The target was 4a-hydroxytetrahydrobiopterin dehydratase from Alphaproteobacteria, an enzyme that helps recycle the cofactor tetrahydrobiopterin. The site lay on its N-terminal helix, the loop and strand that follow, and part of the C-terminal helix. The binder was a nanobody, numbered here sequentially along its chain rather than by an antibody scheme.

Target sequence: MNEKLLSYFLENNWEVRSDNKTALKVFKFKDFKCAFSWMILLAFVSENQNHHPEWKNVYNKIEVTLTTHDLGMLSERDVNLAKEMDKEFEKYIQKV

Starting nanobody: QVQLQESGGGLVQAGGSLRLSCAASAAISSFYKLGWYRQAPGKERAAAAAAYSSGNTAAADSVKGRFTISRDNAKNTVYLQMNSLKPEDTAVYYCAASDPGGAYIDYWGQGTQVTVSS

Computed backbone of the complex, before any changes:
């Protein structure tokens, strides 16, 4: 279980901190409109999953921190939300 | 144009050690993430170890305690110290880097072969 959780985060540019208690990633967008629209979409996703991030938006960047507060550590719920965040973010960027 | 160049690969017996080096054409202090990925025969490329601009490091469970990532900012070089090597560590090892705010690996090296014989 923990090995699978760590693998997803490591593979997808999430920084696992505090001995597997939190995962952090910064998402950078073209502009504020893109960042905020992604944030709105993920707010609905978070509500549907009943699992919510700690996050901060400054202009075109959103810093996201995931943890399962009642456990005080990372869980499958954090990976499930991270997957949706990464999936939807792909729609806002174009790879070389 | 950032370029990453790996070196230090080779053939080593099980239980042995190798140190991989990755020289960058730009200041490595400017990256969000520096990492080592590996691709074993018939498998997908997977992350082995990473170092973040925060100073934090992470390693895959399969290499935790055996592989250590480090950096020398003055030499623009990141290292992977690989100890207690096993045949299953046989793979092409790639240096990788991400810019701040990036969701993906922005720069890849060409890879260096590590072969661990039993």
């Amino acid at each position: 279980m923990n090995e699978k959780l760590l693998s997803y985060f490591l593979e997808n540019n999430w920084e696992v901190r505090s001995d597997n208690k939190t995962a952090l990633k910064v998402f950078k967008f073209k502009d504020f409109k893109c960042a905020f629209s992604w944030m709105i979409l993920l707010a609905f996703v978070s509500e549907n999953q009943n699992h919510h991030p700690e996050w901060k938006n400054v202009y075109n960047k959103i810093e996201v921190t995931l943890t399962t507060h009642d456990l005080g550590m990372l869980s499958e719920r954090d990976v499930n939300l991270a997957k949706e965040m990464d999936k939807e973010f792909e729609k806002y960027i174009q790879k070389v | 144009q950032v370029q990453l160049q790996e070196s230090g690969g080779g053939l080593v017996q099980a239980g042995g050690s190798l140190r991989l080096s990755c020289a960058a054409s730009a200041a490595i202090s400017s990256f969000y993430k520096l990492g080592w990925y590996r691709q074993a025969p018939g498998k997908e490329r997977a992350a082995a170890a990473a170092a973040y601009s925060s100073g934090n490091t992470a390693a895959a469970d399969s290499v935790k305690g055996r592989f250590t990532i480090s950096r020398d900012n003055a030499k623009n070089t990141v290292y992977l110290q690989m100890n207690s090597l096993k045949p299953e560590d046989t793979a092409v090892y790639y240096c990788a880097a991400s810019d701040p705010g990036g969701a993906y690996i922005d720069y890849w090296g060409q890879g260096t072969q590590v072969t661990v014989s039993s």

All structures and outcomes here came from a prediction model, and real binding may differ.

In the starting model, the nanobody's K33 in CDR1 and S98 in CDR3 hydrogen-bonded to the target's N13. CDR2 gathered around the target's E15, while CDR3 reached its F89, E90 and I93.

Carrying Y104→N in CDR3, the binder was predicted to bind about as well as the starting design, which remained the running best. The tyrosine had hydrogen-bonded to the target's N13 and E90 and packed against E90 and I93. The variant could not be placed reliably, so contacts did not explain the tie.

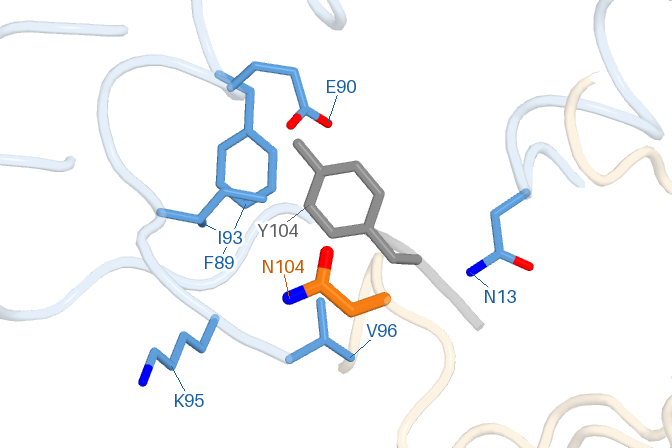
Y104→N near the target's N13, F89, E90 and I93, with the old side chain gray, the new one orange and target residues blue. Dashes in these pictures mark polar contacts in a single prediction; a bond that most other predictions lack is treated as absent in the text.

Adding G102→Y was expected to weaken binding. This CDR3 glycine had only grazed the target's N13, and the tyrosine variant had no dependable pose. Glycine permits backbone angles that other residues resist, which the loop may have needed.

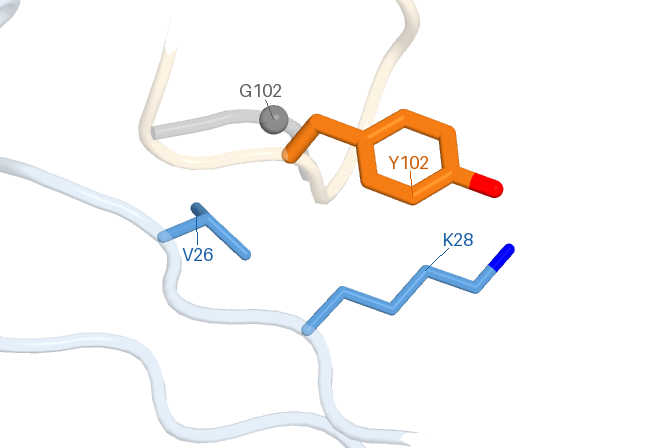
G102→Y with the target's V26 and K28.

The S54→D form was predicted to grip the target less tightly. The CDR2 serine had hydrogen-bonded to the target's E15. The new pose was uncertain, but aspartate would be a poor partner for glutamate, having the same charge and no hydroxyl to donate.

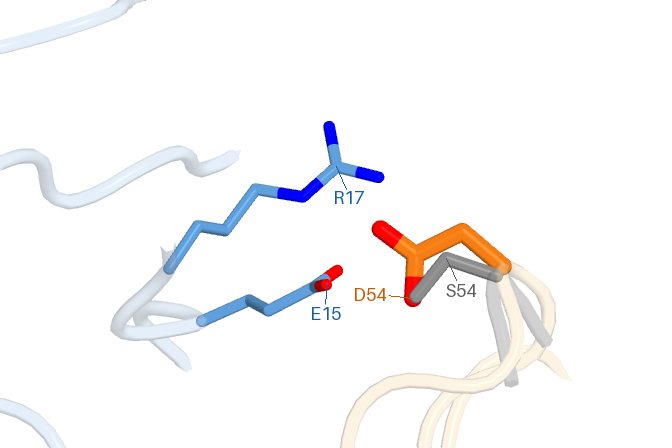
S54→D laid onto the earlier pose, beside the target's E15 and R17.

For the S54→R/I105→P variant, predicted binding also weakened, with no trustworthy pose. Arginine offered the target's E15 an opposite charge but was far longer than serine, while proline constrained CDR3 where I105 had brushed the target's N13. Either mutation could have been responsible.

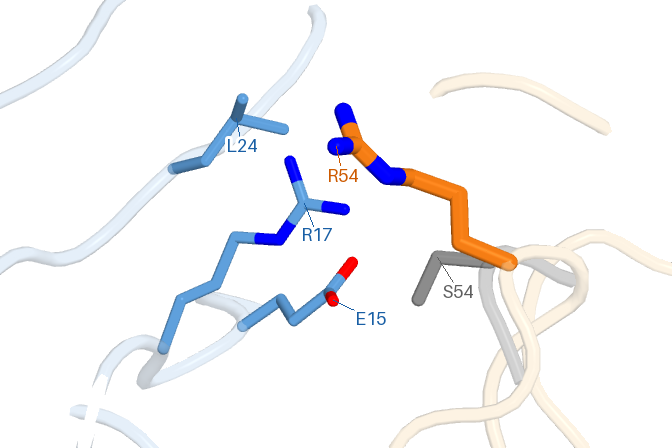
S54→R laid onto the earlier pose, near the target's E15, R17 and L24.

With N56→Y/Y104→F, the binder was computed to fall behind the running best. N56 in CDR2 had hydrogen-bonded to the target's E15 and the backbone of V16, and phenylalanine lacked the hydroxyl that Y104 could offer E90. Without a settled pose, the cause stayed open.

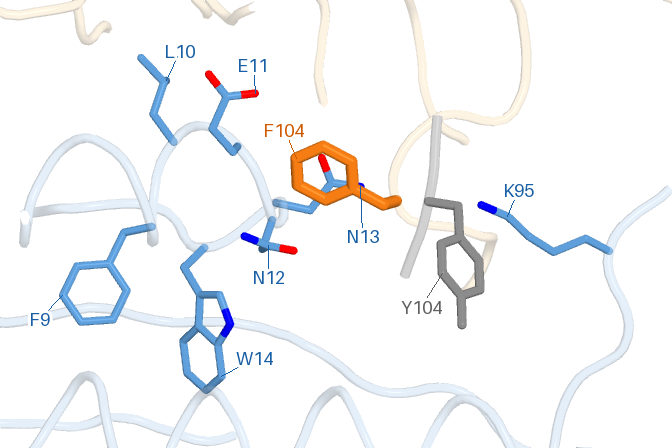
Y104→F laid onto the earlier pose, near the target's E11, N12, N13 and W14.

Adding K33→Q was expected to make binding far tighter, and this became the running best. Like lysine, glutamine hydrogen-bonded to the target's N13 and the backbone of L10, but it also packed against L10. A neutral side chain probably sat more easily than a charge beside that leucine.

The whole pose shifted too. The binder's framework Y37 settled against the target's L10 and E11, and its Y32 gained a hydrogen bond to E15 as N56 lost one. The binder's D61 also left the like-charged target residue E3.

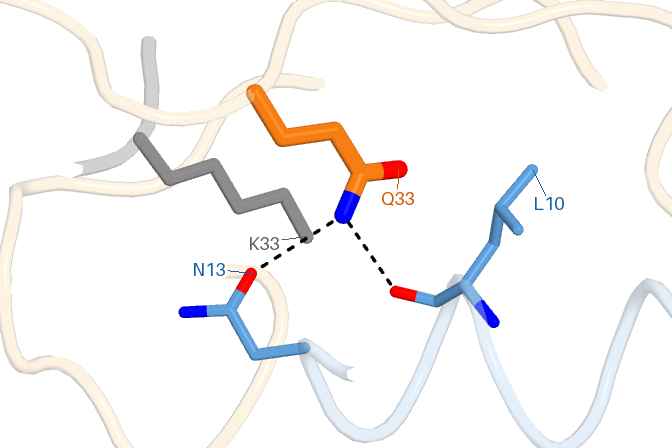
K33→Q with the target's L10 and N13.

The Y52→F/N56→D form was predicted to grip about as tightly as the running best and was not kept. In CDR2, phenylalanine gave up hydrogen bonds to the target's W14 and V16 backbone but added packing on L10. Aspartate lost the bond from N56 to V16 and brought a negative charge near E15. A gain and a loss may have cancelled.

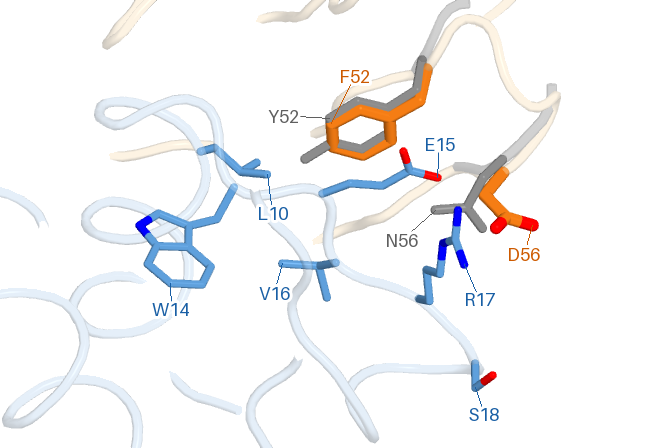
Y52→F/N56→D by the target's L10, W14, E15 and V16.

For the A50→R/G102→P variant, predicted binding fell sharply and no reliable pose emerged. A50 in CDR2 had rested on the target's L10, an awkward spot for a long, charged arginine. G102 now had a backbone hydrogen bond to the target's N13, which rigid proline could have disrupted. The step did not separate these effects.

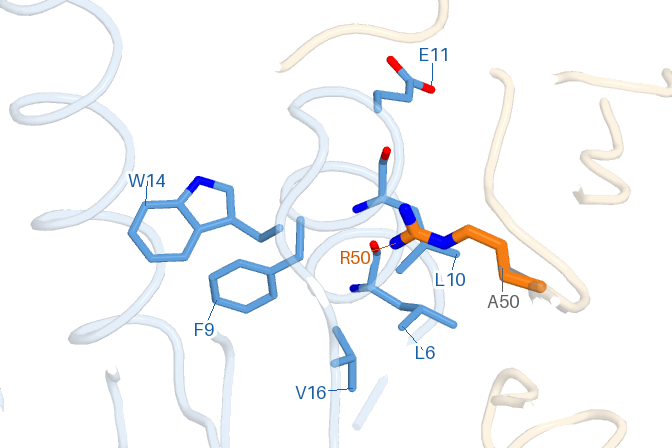
A50→R laid onto the earlier pose, among the target's L6, L10, W14 and V16.

Carrying G102→Y, this time on the Q33 background, the binder was predicted to bind less well. The backbone bond to the target's N13 disappeared, and the tyrosine found no lasting contact. The neighbouring A103 also lost its backbone bond to the target's K25, again suggesting that the loop's shape relied on glycine.

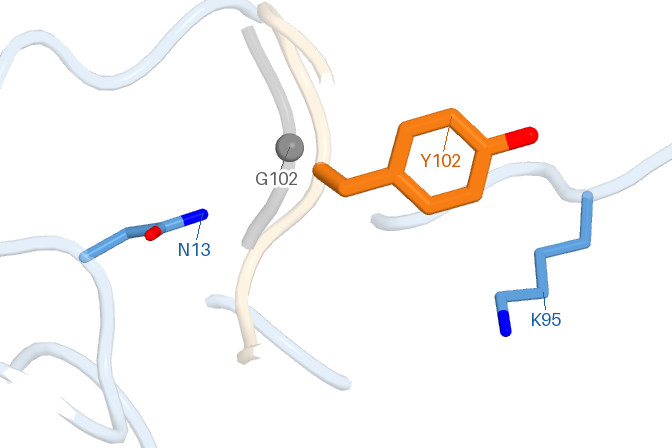
G102→Y with the target's N13 and K95.

Adding Y32→T/S54→G was expected to weaken binding greatly. Both original side chains had hydrogen-bonded to the target's E15, and Y32 had also packed on N13. The variant's pose was unresolved, but removing two partners of E15 together was a plausible cause.

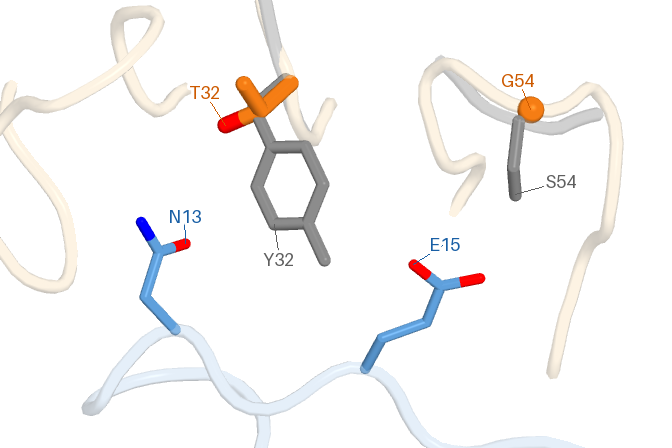
Y32→T/S54→G laid onto the earlier pose, beside the target's N13 and E15.

The A103→L/Y104→F form was predicted to hold the target about equally well and was set aside. Leucine kept the backbone bond to the target's K25 and added hydrophobic packing on F89 and I93. Phenylalanine lost the tyrosine's bond to E90 and its packing on N12 and E90, perhaps offsetting that gain.

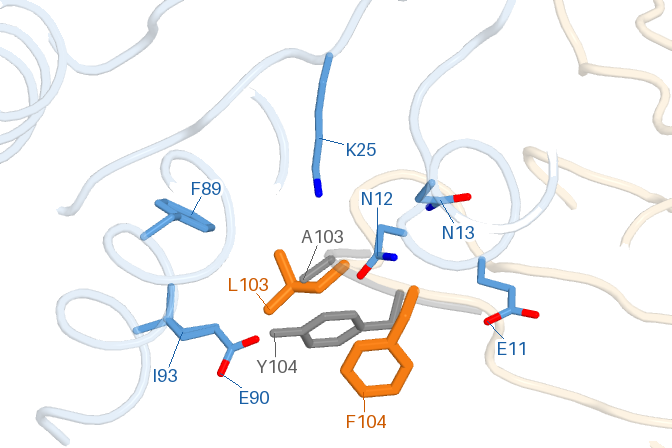
A103→L/Y104→F near the target's N12, K25, F89, E90 and I93.

For the Y32→F/A103→Q variant, predicted binding strengthened, giving a new running best. F32 still packed on the target's N13, and although it could not hydrogen-bond to E15, the binder's N56 resumed doing so. Q103 bonded to the target's K25 and lay against F89, a good use of a long side chain with a polar tip. The credit belonged to the pair.

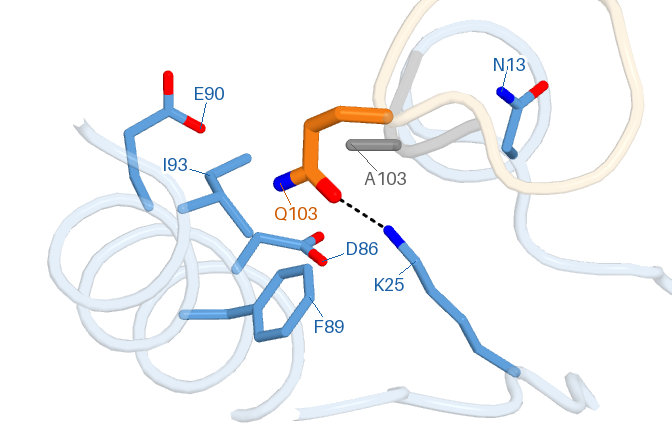
A103→Q with the target's K25, F89, E90 and I93.

With S98→D/Q103→N, the binder was computed to bind more weakly than the running best. Aspartate lost the serine's hydrogen bond to the target's N13, and the binder's Q33 and Y104 lost theirs too. Asparagine, one carbon shorter than glutamine, held neither K25 nor F89 of the target. Both losses may have mattered.

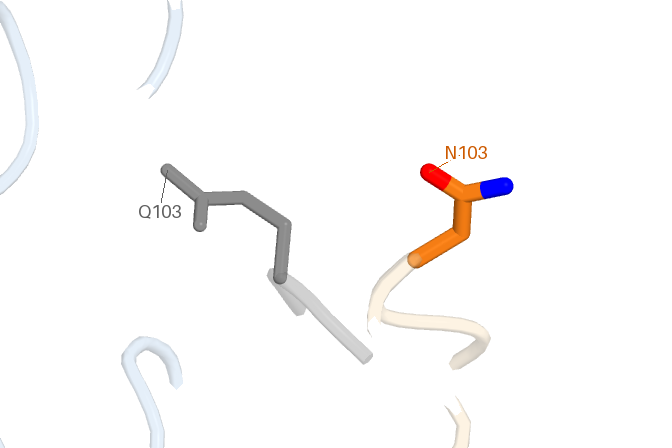
Q103→N, with the old binder laid onto the new pose and no target residue close enough to draw.

Adding Y52→F/Y104→K was expected to tighten binding, and the pair joined the running best. F52 again traded hydrogen bonds to the target's backbone for packing on L10, while staying against E15. K104 kept only the backbone bond to N13 and formed no salt bridge with E90. Elsewhere, the binder's A47 regained the target's L10, and its Y37 bonded to the backbone of E11. Closer packing around L10 may have helped, though neither mutation was tested alone.

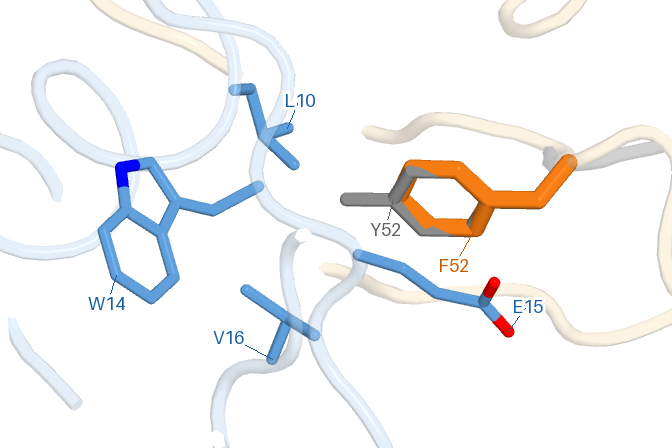
Y52→F with the target's L10, W14, E15 and V16.

The Q103→P/I105→L form was predicted to grip just about as tightly and was not carried forward. Proline bonded to the target's K25 through its backbone and packed on I93 instead of F89. Leucine preserved the isoleucine's packing and backbone bond with E11, so much the same surfaces stayed engaged.

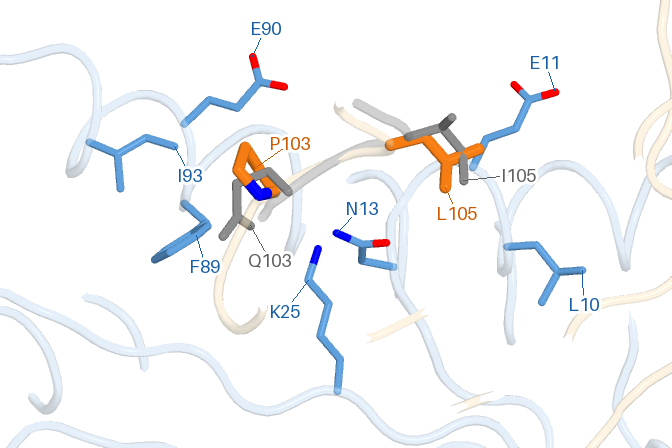
Q103→P/I105→L near the target's E11, K25, F89 and I93.

For the F52→Y/A58→I variant, predicted binding declined. Tyrosine recovered its bonds to the target's W14 and V16 backbone but left L10. Isoleucine, also in CDR2, extended the alanine's contact with V16 to L6 and L10, while the binder's A59 lost its backbone bond to the target's N20. The added bulk may have displaced this stretch, but the contacts gave no clear explanation.

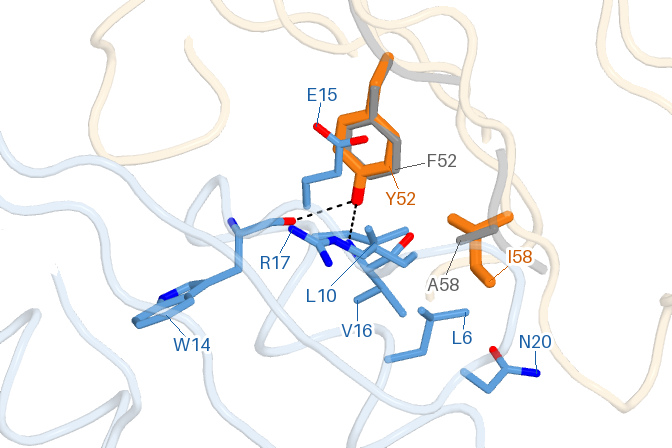
F52→Y/A58→I among the target's L6, L10, W14, V16 and N20.

Carrying F32→P/Q33→M, the binder was predicted to be about level with the running best, which stood. Proline lost the packing on the target's N13, and methionine kept the contact with L10 without either of glutamine's hydrogen bonds. The tie suggested that neutrality and packing mattered more at position 33 than those bonds.

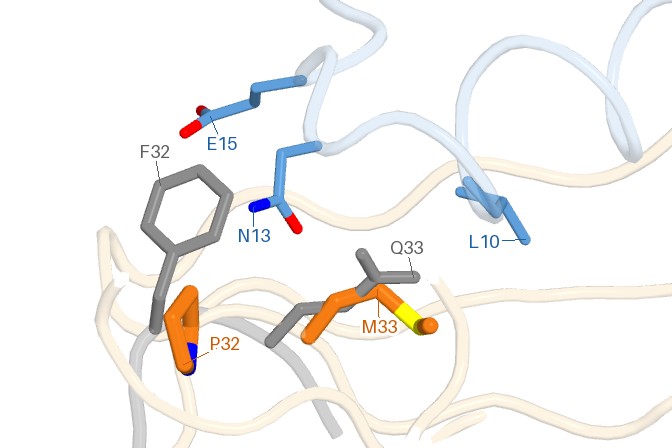
Q33→M/F32→P with the target's L10, N13 and E15.

The best design overall combined Y32→F/K33→Q/Y52→F/A103→Q/Y104→K. Its interface was modelled with confidence, and its predicted binding was far stronger than at the start.

Final nanobody: QVQLQESGGGLVQAGGSLRLSCAASAAISSFFQLGWYRQAPGKERAAAAAAFSSGNTAAADSVKGRFTISRDNAKNTVYLQMNSLKPEDTAVYYCAASDPGGQKIDYWGQGTQVTVSS

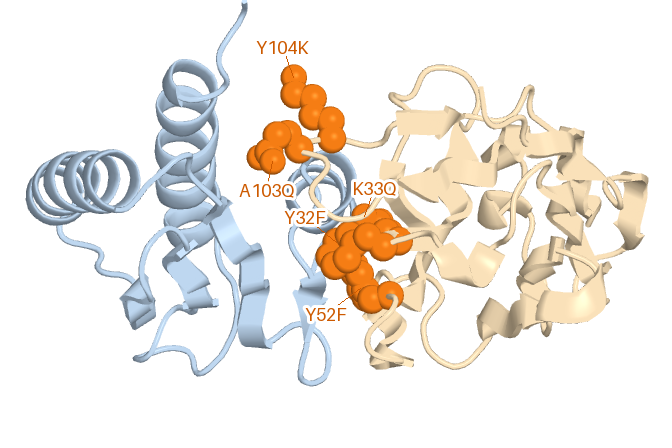
The whole final complex, with the target pale blue, the binder pale orange and the side chains that differ from the start as orange spheres.

For this target, the predictions favored uncharged side chains around its L10: above all glutamine at binder position 33, the only gain traced to a single mutation, along with small A47 and A50 and aromatic F52. The target's N13 was held by the binder's F32, Q33 and S98 and the backbone of G102 and K104, and its E15 by the neutral donors S54 and N56. Position 103 suited a residue able to bond to the target's K25 while packing on F89 or I93, whereas 104 did not need to be aromatic. The framework, including CDR-flanking Y37 on the target's E11, added salt bridges from R38 to the target's E3 and from K64 to its D19, though these positions were never varied.

The predictions argued against lysine at 33 and against replacing G102 or S54. On the weaker evidence of paired mutations, they also disfavored bulk at 50 or 58, aspartate at 98 and asparagine at 103.